Student: Which surface of the target does this binder cover?

Tutor: A mostly helical patch, where nonpolar side chains lie among lysines and an arginine. The target is L-2-amino-thiazoline-4-carboxylic acid hydrolase from a Candidatus Helarchaeota archaeon.

Student: Here is the target sequence: MSELGIKEKADKDKYNAAIDSLTNENVFIMKYLYENFSIEEVENYCEWDVNLSVERRIGPIKNALIQMIQKLAKKALLNTFIKTLIDEGQFLIPLKCYQSTDITDDYGKIVIDKCPAKKKFNKAAKKLGCKDYPWAWEGLGYCKYWCSPLFKKFLNYIKVPLEMEYTNKGCIITAVFK

And here is the starting minibinder, 74 residues long: DEQAAAIRAYRQLLDRLADYVEERRDDGDNRDEIKELARRIERLLDKAESSDDPDADFEQVVEAFTEIIRLLLQ

Folding the sequences together gives this model.
């Protein structure tokens, strides 16, 4: 390849290109479904995709093990579940975006700033003429249709309610056992 | 009496975990680590069974189960 004048891109540049491509494809699918069908089809697709993503990771047998642990130690898994979300999400939200993480046995609070997921989704929606579509949700479409439902579905396995507060460049996630 | 019930419940959970690990082929190569944690739980439960104050042993059992779940979620 060097004989063709082609140099290996830095990992950061490859990462950015991959995330841009994935974000564009997500927006294109939502645009297609909205323009050719309805907002309900967009919502159904996103819900289906989120459900599949979580269920692929936690199948019925893993869920049964989780429920047995909760019968014996109800609050033991909050730290593990939140850390799993942070760790598995690094491809989209680098650890440097996490301004604070406060996790105890019965409480979790995560503050994210300069969220690249929100930013890249909004940039793609603007570029594809979808900025004012209802699923773009005033710059919070990724948060509403992808991130929040994913976090909520994942934490539902341990029956932890989750609240999202959206900020200009990020969000605040609060999980509290009741 | 309540200690014996707790030990039985943890042993039942350990048995279900062992069955899961034997039945599943996971591309994540955490089987040896999970099996070592399971052996540690068994030793902790044996210690707790003969202990006058097993609360510390139970806390370590829960920690070990929690680590097993972390590995299964990877």
């Amino acid at each position: 390849m060097s004989e063709l004048g082609i140099k290996e891109k830095a990992d950061k540049d490859k990462y950015n290109a991959a995330i841009d491509s994935l974000t564009n494809e997500n927006v294109f699918i939502m645009k297609y479904l909205y323009e050719n069908f309805s907002i309900e089809e967009v919502e159904n697709y996103c819900e289906w995709d989120v459900n599949l993503s979580v269920e692929r990771r936690i199948g019925p047998i893993k869920n049964a093990l989780i429920q047995m642990i909760q019968k014996l130690a109800k609050k033991a898994l909050l730290n593990t579940f939140i850390k799993t979300l942070i760790d598995e999400g690094q491809f989209l939200i680098p650890l440097k975006c996490y301004q604070s993480t406060d996790i105890t046995d019965d409480y979790g609070k995560i503050v994210i700033d300069k969220c690249p997921a929100k930013k890249k989704f909004n940039k793609a929606a603007k570029k594809l003429g979808c900025k004012d579509y209802p699923w773009a949700w005033e710059g919070l479409g990724y948060c509403k249709y992808w991130c929040s439902p994913l976090f909520k579905k994942f934490l539902n396995y341990i029956k932890v309610p989750l609240e999202m507060e959206y900020t200009n460049k990020g969000c605040i996630i609060t999980a509290v056992f009741k | 009496d309540e200690q014996a019930a707790a030990i039985r419940a943890y042993r039942q959970l350990l048995d279900r975990l062992a069955d899961y690990v034997e039945e599943r082929r996971d591309d994540g190569d955490n089987r040896d680590e999970i099996k070592e944690l399971a052996r540690r739980i068994e030793r902790l439960l044996d210690k707790a069974e003969s202990s006058d104050d097993p609360d510390a042993d139970f806390e370590q059992v829960v920690e070990a189960f929690t680590e097993i779940i972390r590995l299964l979620l990877q």

How do we judge a substitution?

Tutor: Each round is compared with the reference, the best design up to that point. All structures and outcomes come from computation, and none from experiment.

Student: What's the verdict on lysine in place of the binder's Leu72?

Tutor: Unfavourable, with weaker predicted binding. This leucine, in helix 3, makes a backbone hydrogen bond to target Lys62, and the variant has no reliable pose. A positive charge beside that lysine may be unwelcome, or the leucine's shape may be missed.

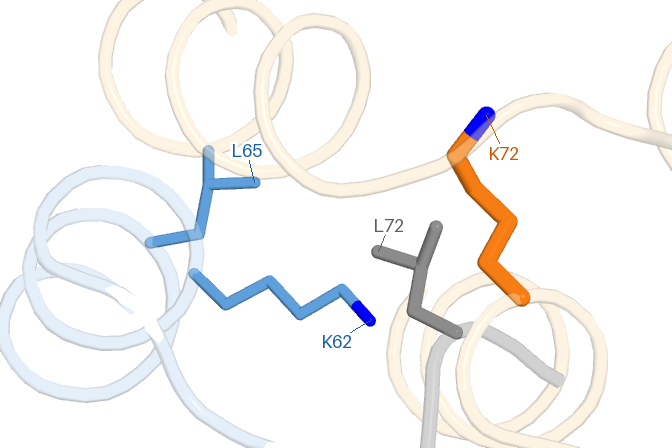
Lysine in place of binder Leu72, overlaid on the earlier pose, with the old side chain gray, the new one orange, and target Lys62 and Leu65 blue. The close-ups each come from a single predicted structure, whose polar contacts are dashed; some don't hold up in repeat predictions, and the text doesn't count them.

Student: Is methionine in place of Ala9, with isoleucine in place of Leu13, an improvement or a regression?

Tutor: Neither; it is predicted to perform on par, so the reference stays. Both sit in the binder's helix 1. Met9 rests against target Leu72 as alanine does. Ile13 keeps target Met68 and Ile69 but loses Leu72, while binder Arg16 picks up target Leu65. These shifts may offset each other.

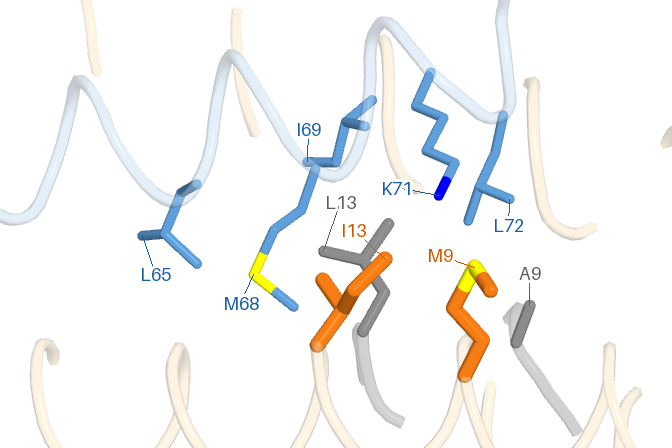
Methionine and isoleucine in place of binder Ala9 and Leu13, with target Leu65, Met68, Ile69, Lys71 and Leu72.

Student: I wonder how glutamate in place of Ala9 affects recognition of the target.

Tutor: Predicted recognition improves, and this becomes the reference. Alanine's contact with target Leu72 gives way to a salt bridge with target Lys71. Other contacts come and go: binder Tyr10 gains target Met68, for instance, and binder Leu13 trades target Ile69 for Ala64. The pairing of opposite charges is the likeliest source of the gain.

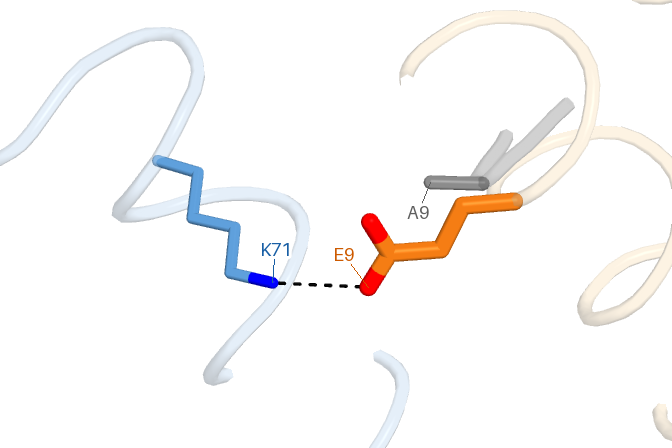
Glutamate in place of binder Ala9 beside target Lys71, with the old binder overlaid on the new pose.

Student: If we put phenylalanine in place of the binder's Tyr10 and tyrosine in place of its Leu72, do we lose affinity?

Tutor: Yes, predicted affinity falls sharply. In the reference, Tyr10 lies against target Met68 and Leu72, and the binder's own Leu72 against target Lys62. The variant cannot be placed with confidence. The missing hydroxyl at position 10 or the bulky ring at 72 could be responsible, but this round cannot separate them.

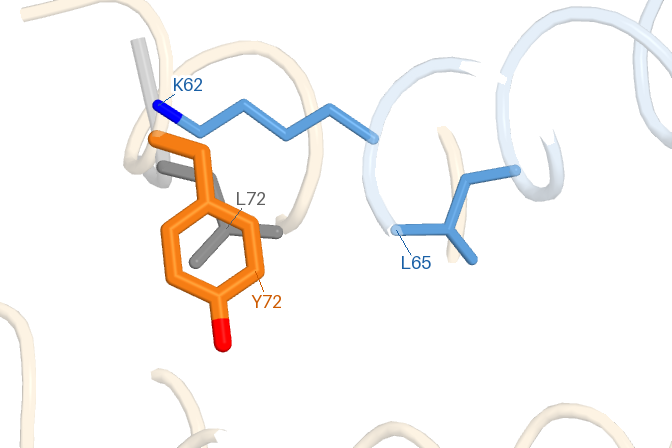
Tyrosine in place of binder Leu72, with target Lys62 and Leu65.

Student: What happens when the binder carries glutamate in place of Leu13?

Tutor: Binding is expected to deteriorate. Leucine touches target Ala64, Leu65 and Met68, whereas glutamate keeps only Met68. Helix 1 loses other contacts too, although helix 3 gains some. A carboxylate probably suits this greasy patch poorly, since it must shed water without finding a charged partner.

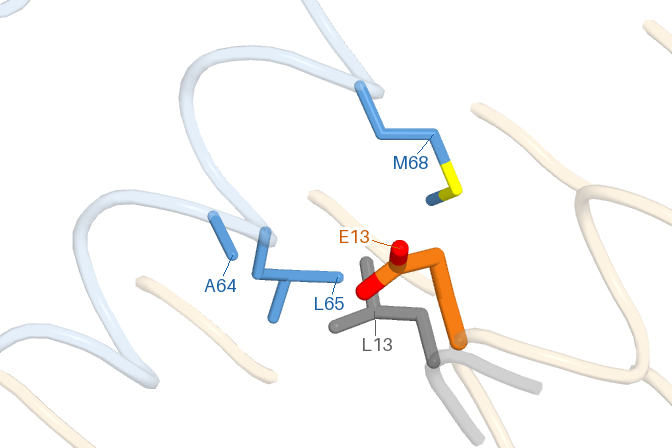
Glutamate in place of binder Leu13, with target Ala64, Leu65 and Met68.

Student: What's the verdict on alanine in place of Glu9, plus leucine in place of Tyr10?

Tutor: Very unfavourable, with much weaker computed binding. No dependable pose remains to show what replaces the bridge to target Lys71 or the ring's packing against target Met68 and Leu72. The starting design docks with Ala9 and differs from this variant only at position 10, which suggests the tyrosine matters in its own right.

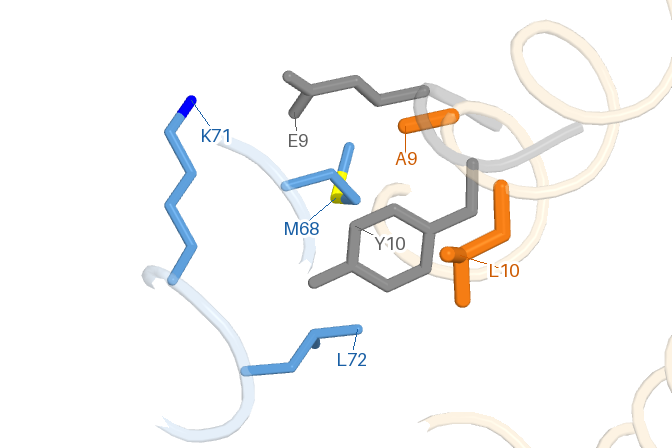
Alanine and leucine in place of binder Glu9 and Tyr10, with target Met68, Lys71 and Leu72.

Student: Is serine in place of Leu73 an improvement or a regression over the reference?

Tutor: A large predicted regression. Leu73, near the end of the binder's helix 3, makes a backbone hydrogen bond to target Arg57, and the variant finds no convincing pose. Serine has the same backbone, so that bond alone doesn't explain it. Leucine favors helices more, and reaches target Ile58 and Phe81 in the starting design, so its nonpolar bulk may steady this end.

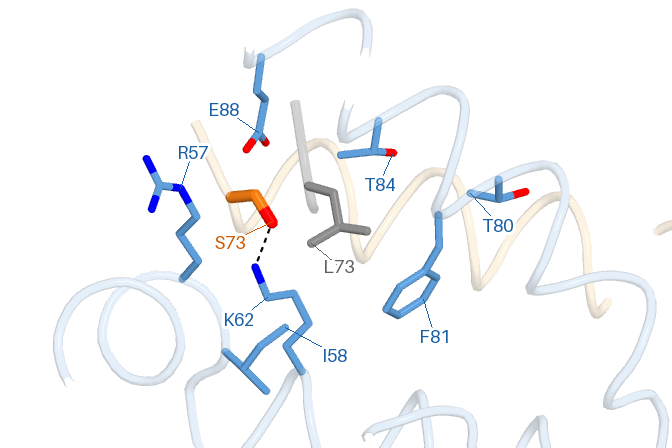
Serine in place of binder Leu73, with target residues including Arg57, Ile58 and Phe81.

Student: How does methionine in place of Leu13 affect recognition?

Tutor: Modelled recognition improves, and Met13 joins Glu9 in the reference. It meets the same target residues as leucine: Ala64, Leu65 and Met68. In addition, binder Glu9 now reaches target Met68, and binder Leu17 reaches target Leu65. A flexible, unbranched side chain may let the helix settle more snugly while keeping the patch nonpolar.

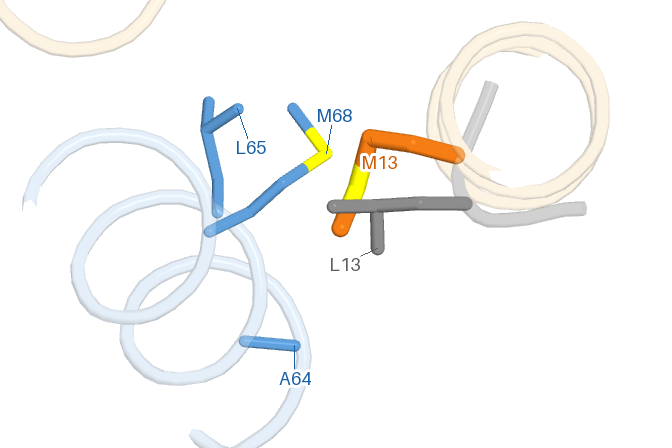
Methionine in place of binder Leu13, with target Ala64, Leu65 and Met68.

Student: With leucine in place of Glu9 and isoleucine in place of Thr66, do we lose affinity?

Tutor: Yes, computed affinity drops steeply. Leu9 touches target Leu72 but gives up Met68 and the Lys71 salt bridge. In helix 3, position 66 moves from target Leu77 to Ala76. Binder Met13 also slips off target Ala64 and Leu65 toward Ile69. Losing the charge pair plausibly contributes, though either substitution could do harm.

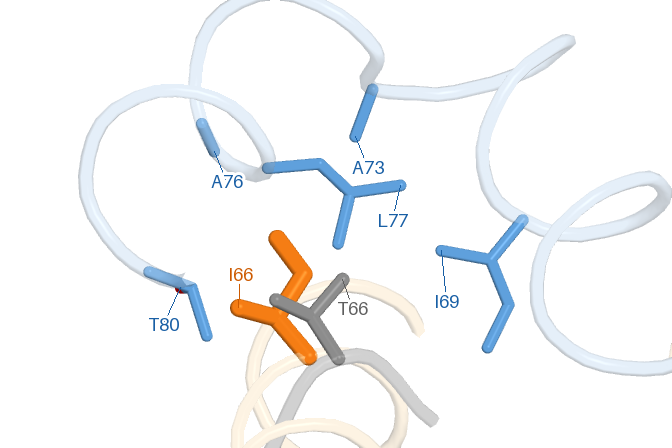
Isoleucine in place of binder Thr66, with target Ile69, Ala73, Ala76, Leu77 and Thr80.

Student: What happens when the binder carries lysine in place of Arg16?

Tutor: Predicted binding stays about level, and the reference keeps arginine. That side chain, in helix 1, leans on target Ile61, which lysine only grazes. Apparently the closer contact adds little, at least when the replacement is also long and positive.

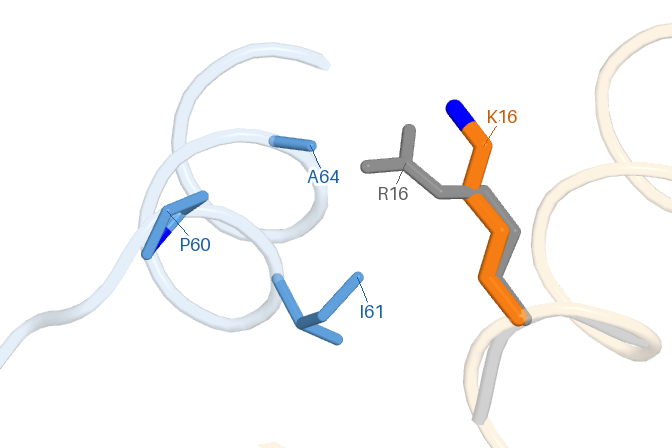
Lysine in place of binder Arg16, with target Pro60, Ile61 and Ala64.

Student: And the verdict on valine in place of the binder's Ile68?

Tutor: Unfavourable; modelled binding weakens. The isoleucine, in helix 3, merely brushes target Leu65. Valine makes steadier contact there despite being smaller, but binder Leu17 loses its hold on that same residue. Perhaps isoleucine supports the packing between the binder's own helices, though these contacts don't establish that.

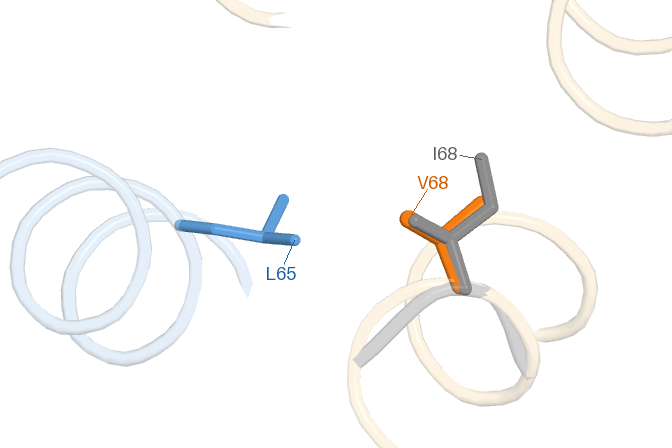
Valine in place of binder Ile68, with target Leu65.

Student: Is valine in place of Phe65 an improvement or a regression?

Tutor: A severe regression in predicted binding. From the binder's helix 3, the ring spans target Leu65, Met68 and Ile69, while valine reaches only Ile69. Binder Glu9 and Tyr10 also lose target Met68, and new contacts elsewhere don't make up the difference. Valine is probably too small to cover this hydrophobic surface.

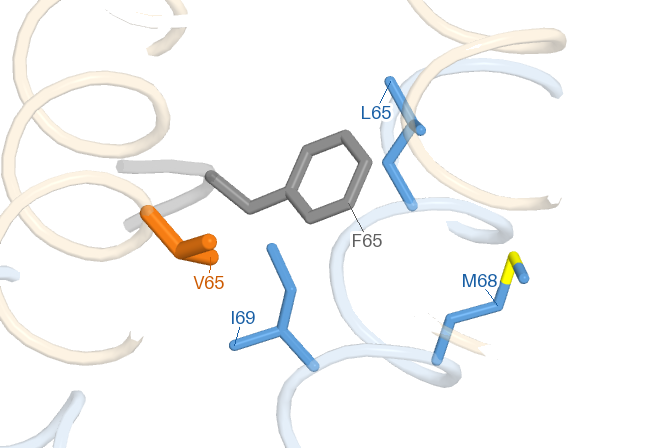
Valine in place of binder Phe65, with target Leu65, Met68 and Ile69.

Student: I wonder what tryptophan in place of the binder's Leu72 does to recognition.

Tutor: Recognition is predicted to suffer. Tryptophan still lies against target Lys62, but the backbone hydrogen bond disappears, as does binder Ile69's contact with that lysine. Taken with the lysine and tyrosine variants, this suggests a position suited to a medium-sized nonpolar side chain.

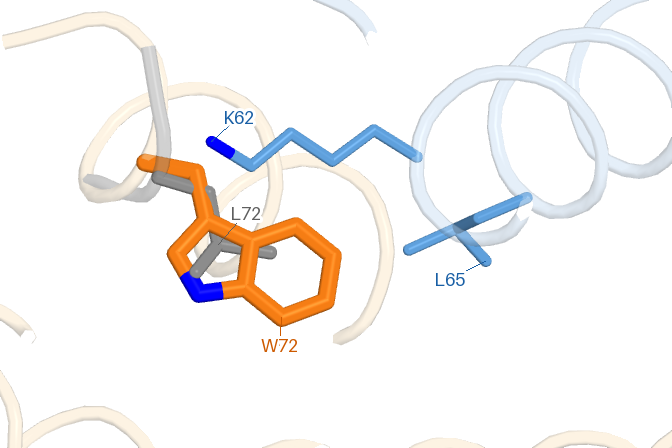
Tryptophan in place of binder Leu72, with target Lys62 and Leu65.

Student: If we put tyrosine in place of Gly28 and serine in place of Asp55, do we lose affinity?

Tutor: No, we gain predicted affinity, and both enter the reference. Gly28, in a binder loop, has no lasting target contact, whereas tyrosine reaches out to hydrogen-bond with target Lys62. Binder Tyr20 now rests against that lysine too. Position 55, in helix 3, makes no consistent contact before or after. The new bond is an attractive explanation, but neither substitution is tested alone.

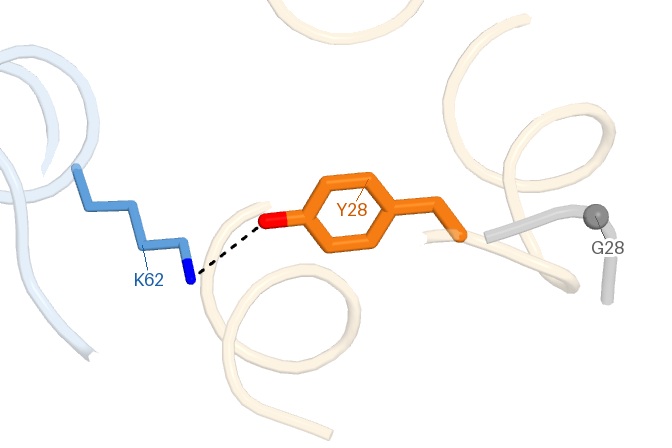
Tyrosine in place of binder Gly28 beside target Lys62, with the old binder overlaid on the new pose.

Student: What happens when the binder carries histidine in place of Thr66?

Tutor: Binding is expected to worsen. Threonine only skims target Ile69, Ala76, Leu77 and Thr80. Histidine presses against target Lys75 and Leu77 and hydrogen-bonds to Thr80, yet binder Tyr20 and Ile69 both lose target Lys62. The larger side chain may shift the binder, buying local contacts at the expense of more useful ones.

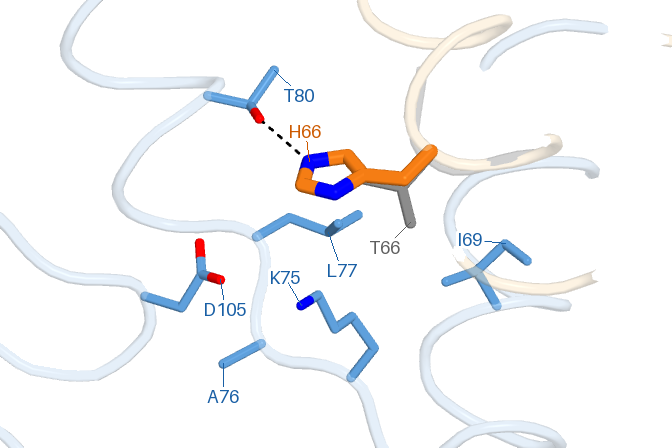
Histidine in place of binder Thr66, with target residues including Lys75, Leu77 and Thr80.

Student: Which design comes out best overall?

Tutor: The one carrying Glu9, Met13, Tyr28 and Ser55. It is predicted to bind far better than the start, with a confidently modelled interface. Its sequence is: DEQAAAIREYRQMLDRLADYVEERRDDYDNRDEIKELARRIERLLDKAESSDDPSADFEQVVEAFTEIIRLLLQ

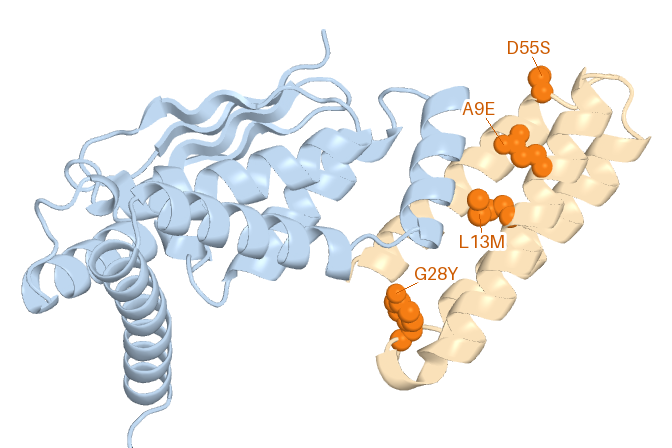
The final complex, with the target pale blue, the binder pale orange, and side chains that differ from the start as orange spheres.

Student: So what does this target want from a binder?

Tutor: The predictions favor a well-filled hydrophobic centre. Binder Phe65 lays a large ring over target Leu65, Met68 and Ile69, supported by a flexible, nonpolar methionine at 13 and a tyrosine at 10. Around that centre, they favor partners for the target's positive residues: glutamate at binder position 9 for Lys71, leucines at 72 and 73 with backbone bonds to Lys62 and Arg57, and possibly tyrosine at 28 for Lys62, seen only alongside serine at 55.

Binder position 16 accepts arginine or lysine. The predictions argue against negative charge at 13, shrinking 65 or 68 to valine, serine at 73, lysine or large rings at 72, and probably extra bulk at 66, even when it brings new contacts.